# A nanobody against an Acetobacter Rha family regulator

The starting design was a nanobody (VHH) set against a mostly helical surface of an Rha family transcriptional regulator from Acetobacter, possibly one domain of that protein.

Target sequence: MSVACSIIDGLGGTRPAAKQFGLPPSTVQSWKKSGFIPVTRILLVEKITGIPREELRPDLFSRTTQETQG

Starting design: QVQLVESGGGLAQAGGSLRLSCAASGRISDDTPFAWFRQPPGKEREFVAAGNWDLGITYYADSVKGRFTISRDNAKNTVYLQMNSLKPEDTAVYYCAALVYDPDDPDGYYRYWGQGTQVTVSS

Structure prediction before any mutation:
């Protein structure tokens, strides 16, 4: 299960997650289909969930990256 | 502005349990997300668990799912990590972190870290 699927399922599925993020359900469903959260949404998801960007997109962020202000 | 102090670490046997605490002070609200990280000896710091109890969200790294539970007592502004079925691979310094919104920047936030607490699990 991808990180995107795990997060969305943990929020109660596509519609509840979309409500929490303030986004259309179709947008959030596209993350489940692709298996990743787009880079333009990483900070939104991090600040709402507390899951660090390094977990959300390990291909884009290194665990050795210093803490950043969003 | 925000101080985080971890406690509850120590020595445990494999299969045992420990409960870590993270006492938060300063500008903390019910919707502040918290996370636990750990740094095993000689390795990079890694994510363990996160929660936002205002939204009903908890999330766990695969390596701890089913064994660890993150929770919060809002009356005490304290976040816990209940660690069950401990393994030697869980040996690490455990850090608490909180994401606090910057009141002067609607898109900005700060991540605050505690000093860490050592957990050692012997086989």

Numbering is sequential along each chain rather than by an antibody scheme. Every structure and effect on binding came from computation, not experiment.

The binder's CDR2 loop laid Ile57 against target Leu11 and Thr49, and Tyr59 against target Ser6, Ile7 and Ile51. CDR3 covered the charged target residues Glu46, Lys47 and Arg53. CDR1 met target Gly50, while framework residues Phe37 and Phe47 rested on target Pro52.

## CDR3 and CDR1 around target Glu46 and Gly50

With p.Arg111Ser, predicted binding came out weaker than for the starting design. Binder Arg111 had formed a salt bridge with target Glu46, despite lying near the like charge of target Arg53. Serine cannot supply that pairing, a plausible cause of the loss, although the variant could not be placed reliably.

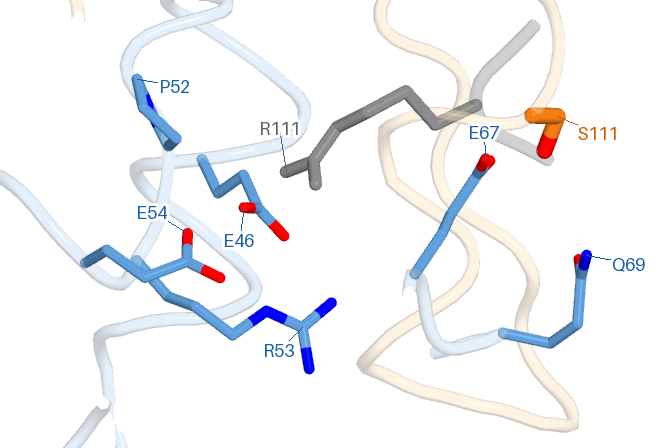
The p.Arg111Ser variant is laid onto the earlier pose near target Glu46 and Arg53, with the old side chain gray, the new one orange and target residues blue. In every panel, a dashed line is a polar contact in that particular model; the description keeps to bonds found in a majority of the models.

Carrying p.Pro33Glu, the nanobody was predicted to be a weaker binder than the starting design. Pro33 in CDR1 had rested against target Gly50. Glutamate replaced a compact ring with a flexible, charged chain, but its own contacts remained uncertain.

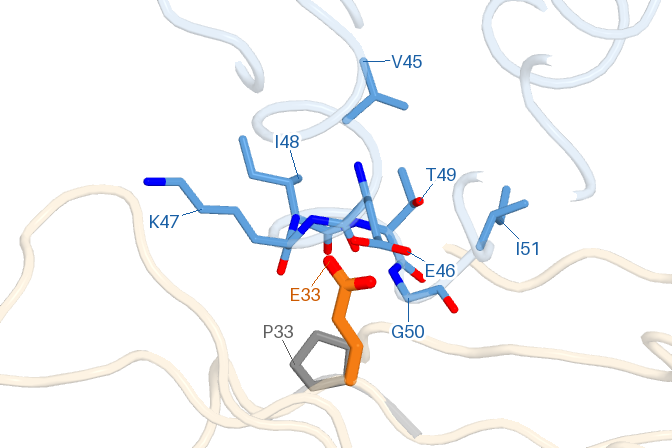
The p.Pro33Glu variant is overlaid on the earlier pose near target Thr49 and Gly50.

Variant p.Pro33Val, assessed against the target, also showed a loss in predicted affinity. It too lacked a dependable pose. Since a small nonpolar residue did not substitute either, proline's shape or its restraint of the backbone may have mattered.

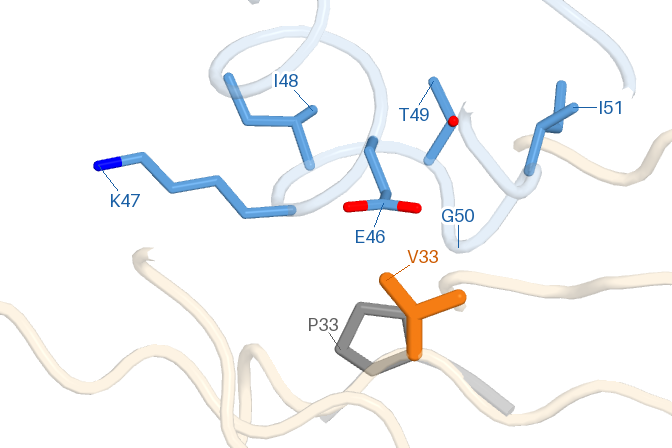
The p.Pro33Val variant is overlaid on the earlier pose near target Thr49 and Gly50.

With p.Tyr109Phe, computed binding came out stronger, and this variant became the best design so far. Tyr109 in CDR3 had hydrogen-bonded to target Glu46 and Arg53 and touched target Gly70. Phenylalanine gave up those contacts but still lay against target Glu46 and Lys47. The ring probably suited the hydrocarbon stems of these charged side chains, whereas the hydroxyl's bonds may not have repaid the cost of leaving water.

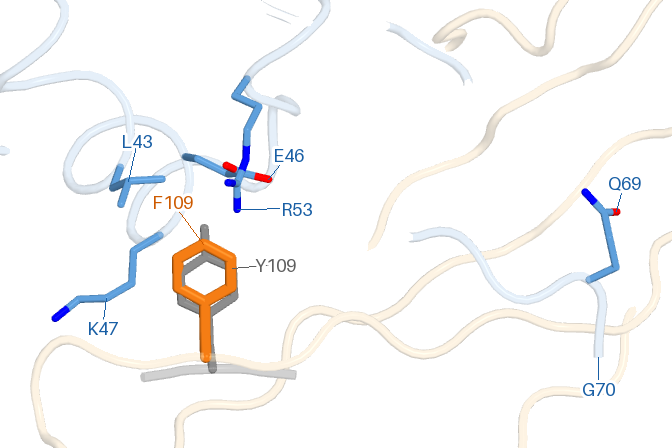
Mutation p.Tyr109Phe is shown with target Glu46, Lys47 and Arg53.

## CDR2 around target Leu11 and Thr49

Carrying p.Asn52Leu, the nanobody was predicted to bind far more weakly than the best design so far. Binder Asn52 had hydrogen-bonded to the backbone of target Ile48. Leucine is similar in size but has no polar side-chain group, so an anchor was probably lost, though no trustworthy pose emerged to confirm this.

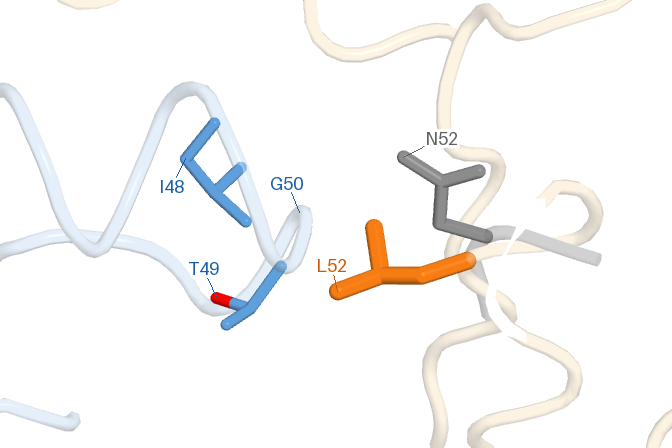
The p.Asn52Leu variant is superimposed on the earlier pose beside target Ile48, Thr49 and Gly50.

Variant p.Gly51Tyr showed a loss in computed affinity. Both the old and new binder residues only grazed target Thr49, so the contacts did not explain the result.

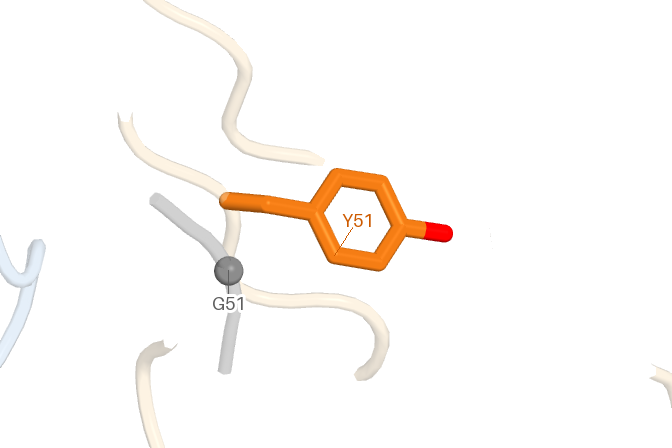
Mutation p.Gly51Tyr is shown with no target residue close enough to draw.

With p.Ile57Phe, predicted binding came out far stronger, and the mutation was carried forward alongside Phe109. Binder Ile57 had touched target Leu11 and Thr49. Phenylalanine kept both and reached target Ile7, Gly10 and Ile51, while binder Leu55 gained contact with target Leu11. Glycine leaves a shallow hollow on a helix, and the flat ring probably filled this one while covering its nonpolar rim.

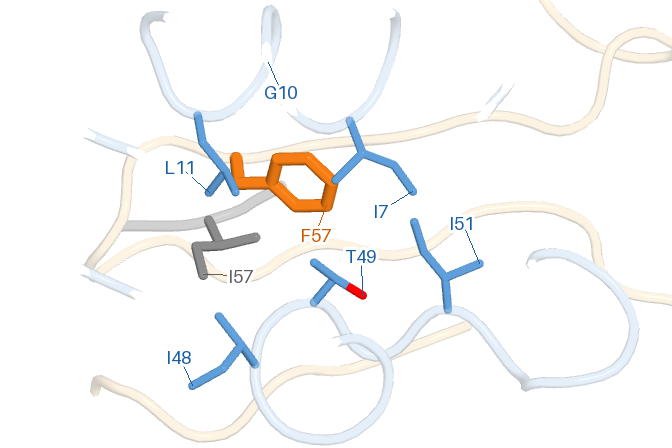
Mutation p.Ile57Phe is shown with target Ile7, Gly10, Leu11, Thr49 and Ile51.

Carrying p.Phe57Met and p.Phe109Ser, the nanobody was expected to be a far weaker binder. Methionine missed target Gly10 and Ile51, and serine only brushed target Glu46, Lys47 and Arg53. The backbone of binder Pro106 also lost its hydrogen bond to target Lys47. Packing thinned at both sites, so neither mutation could be blamed alone.

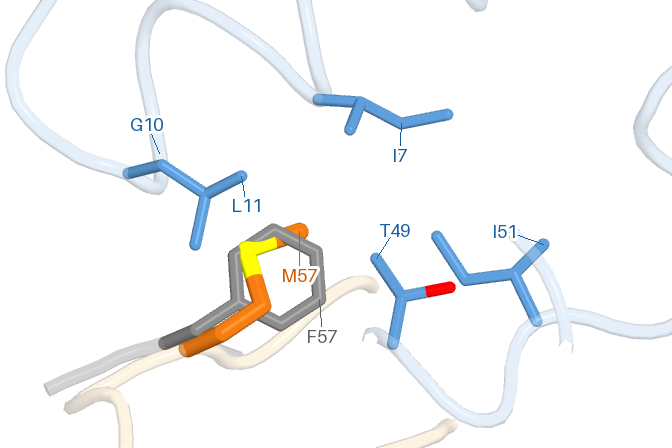
Mutation p.Phe57Met is shown with target Ile7, Leu11 and Thr49.

Variant p.Phe57Tyr, modelled against the target, showed a large loss in affinity. The ring no longer reached target Ile7, and binder Phe47 parted from target Ile51, although binder Leu55 picked up target Ile48. The added hydroxyl was probably hard to accommodate on this largely nonpolar patch.

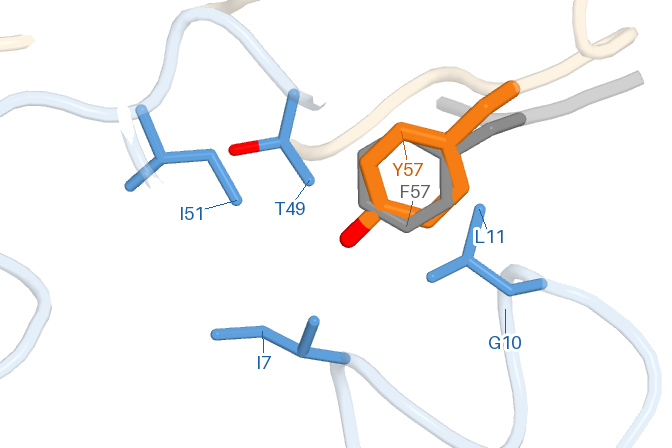
Mutation p.Phe57Tyr is shown with target Ile7, Gly10 and Leu11.

With p.Gly51Leu and p.Phe57Leu, computed binding came out far weaker. Binder Leu51 scarcely met target Thr49, like the glycine before it, while Leu57 fell short of target Ile7 and Ile51. Binder Tyr59 also lost target Ser6 and Ile7, and binder Phe47 lost target Ile51. Poorer coverage of the patch was a likely cause, but the mutations' effects could not be separated.

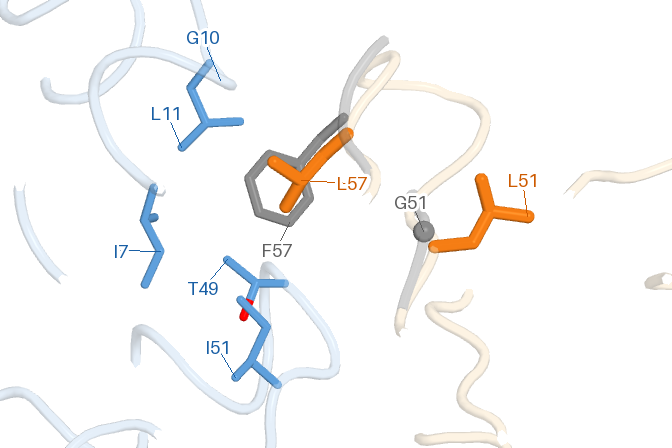
Mutations p.Phe57Leu and p.Gly51Leu are shown with target Ile7, Leu11 and Thr49.

Carrying p.Pro33Ile and p.Phe57Pro, the nanobody was predicted to be a far weaker binder. Binder Pro33 had by then rested on target Thr49 and Gly50, next to the patch under binder Phe57. The variant's placement was uncertain. Losing the aromatic ring and altering backbone restraints in both loops could each have contributed.

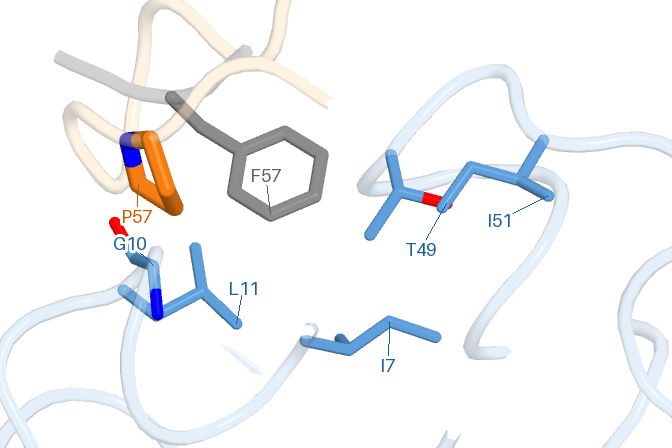
Mutation p.Phe57Pro is overlaid on the earlier pose near target Ile7, Gly10 and Leu11.

## CDR3 along target Glu46 and Lys47

Variant p.Leu99Tyr showed a large loss in predicted affinity. Tyrosine kept leucine's contacts with target Glu46 and Gly50 and added a hydrogen bond to the Gly50 backbone. However, the backbone of binder Pro106 lost its bond to target Lys47, suggesting that the bulkier residue disturbed the seating of CDR3.

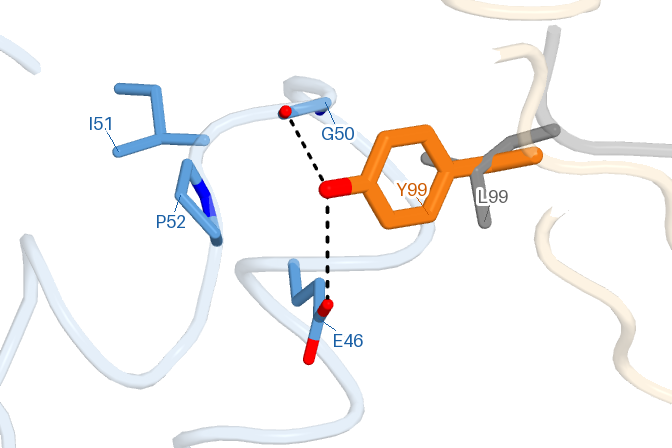
Mutation p.Leu99Tyr is shown with target Glu46 and Gly50.

With p.Tyr101Trp, computed binding came out about equal to the best design so far, and the mutation was not kept. Binder Tyr101 had only skimmed target Lys47, whereas tryptophan lay against it and hydrogen-bonded to its backbone. Binder Phe47 lost contact with target Ile51, which may have offset those additions.

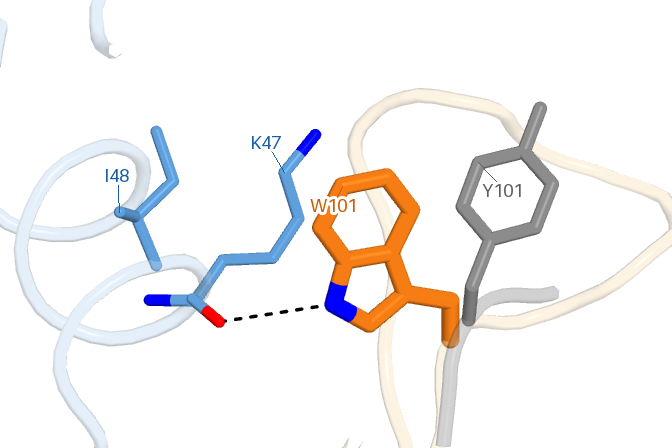
Mutation p.Tyr101Trp is shown with target Lys47 and Ile48.

Carrying p.Leu99Ile and p.Tyr101Val, the nanobody was predicted to be a stronger binder and became the best design so far. Binder Ile99 added target Lys47 to leucine's contacts, and Val101 settled against the same lysine. Binder Phe109 reached target Leu43, and binder Arg111 bonded to the backbone of target Gly50. In exchange, binder Pro33 and Tyr59 released target Gly50 and Ser6, respectively. The compact, branched side chains may have let CDR3 sit more closely, but neither was tested alone.

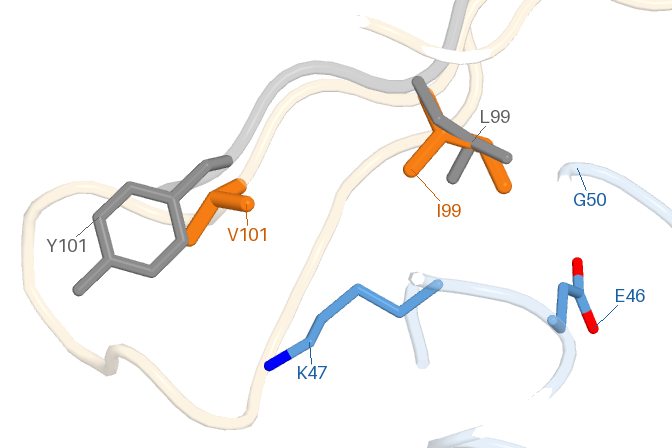
Mutations p.Leu99Ile and p.Tyr101Val are shown with target Glu46, Lys47 and Gly50.

Variant p.Phe109Glu, modelled against the target, showed a large loss in affinity. Binder Phe109 had covered target Leu43, Glu46, Lys47 and Gly70, sharing a backbone hydrogen bond with the last. Glutamate held no lasting contact, and binder Ile99 and Arg111 both lost target Gly50. Lost nonpolar packing, perhaps with repulsion from target Glu46, was the likely cause.

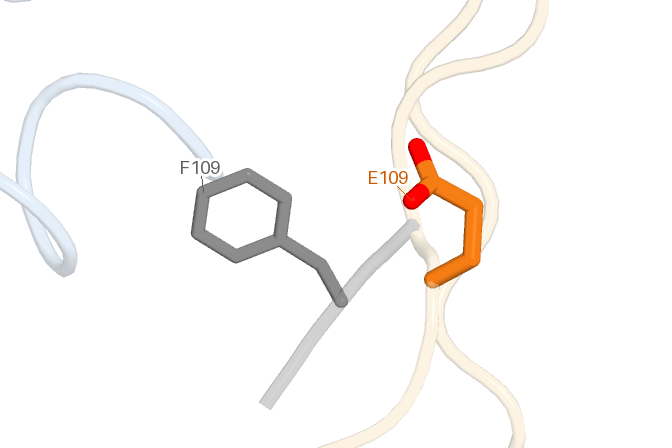
Mutation p.Phe109Glu is shown with the old binder laid onto the new pose and no target residue close enough to draw.

## CDR2 from target Gln20 to Ile7

With p.Leu55Gln, predicted binding came out weaker. Glutamine preserved leucine's contacts with target Leu11 and Gln20 and added a hydrogen bond to the latter, so the contacts alone did not explain the loss. Shielding a polar amide from water may have cost more than the bond returned.

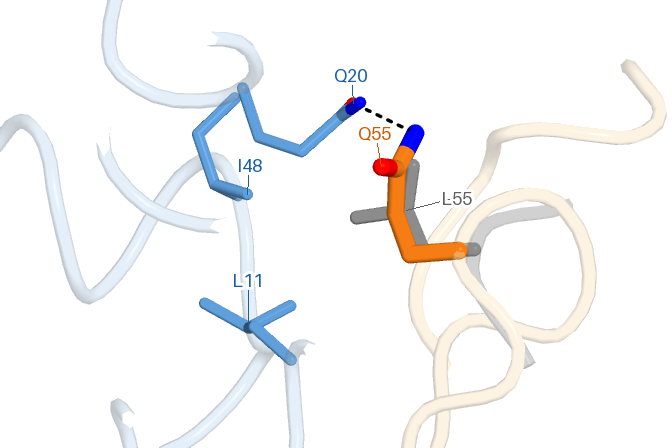
Mutation p.Leu55Gln is shown with target Leu11, Gln20 and Ile48.

Carrying p.Phe57Tyr, now alongside Ile99 and Val101, the nanobody was again predicted to be a far weaker binder. The ring once more lost target Ile7, this time without contact changes elsewhere. This supported the inference that the hydroxyl prevented a close fit.

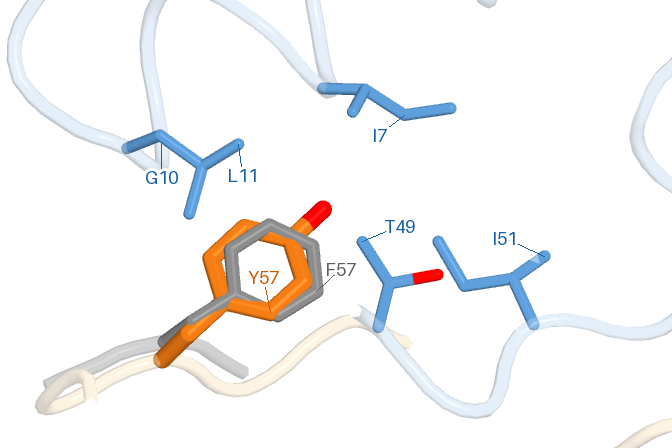
Mutation p.Phe57Tyr is shown with target Ile7, Gly10, Leu11, Thr49 and Ile51.

## The whole interface

The best design overall combined p.Ile57Phe, p.Leu99Ile, p.Tyr101Val and p.Tyr109Phe. It was predicted to bind far more strongly than the starting design, with a confidently modelled interface.

Final design: QVQLVESGGGLAQAGGSLRLSCAASGRISDDTPFAWFRQPPGKEREFVAAGNWDLGFTYYADSVKGRFTISRDNAKNTVYLQMNSLKPEDTAVYYCAAIVVDPDDPDGFYRYWGQGTQVTVSS

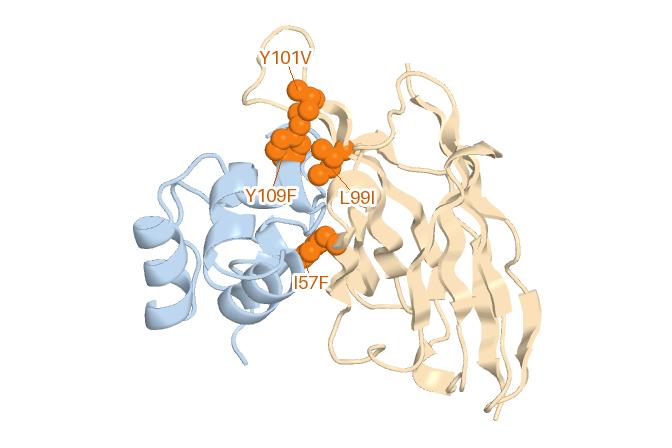
The final complex is shown with the target pale blue, the binder pale orange and side chains that differ from the start as orange spheres.

On this target, the predictions favored phenylalanine at binder position 57, spanning target Ile7, Gly10, Leu11, Thr49 and Ile51, and at binder position 109, lying across target Leu43, Glu46 and Lys47. Around these rings they favored nonpolar Leu55 and the compact pair Ile99 and Val101. They also favored keeping binder Pro33 and Gly51, along with Asn52 for its bond to the target backbone and Arg111 for its salt bridge to target Glu46. Binder Phe37, Phe47 and Tyr59 supplied further packing but were never varied.

The predictions disfavored a hydroxyl on the ring at 57 or 109, a negative charge at 33 or 109, and bulky tyrosine at 51 or 99. New hydrogen bonds from binder positions 55, 99 and 101 brought no predicted gain, so the favored approach was to preserve the polar anchors at 52 and 111 and improve the nonpolar fit around them.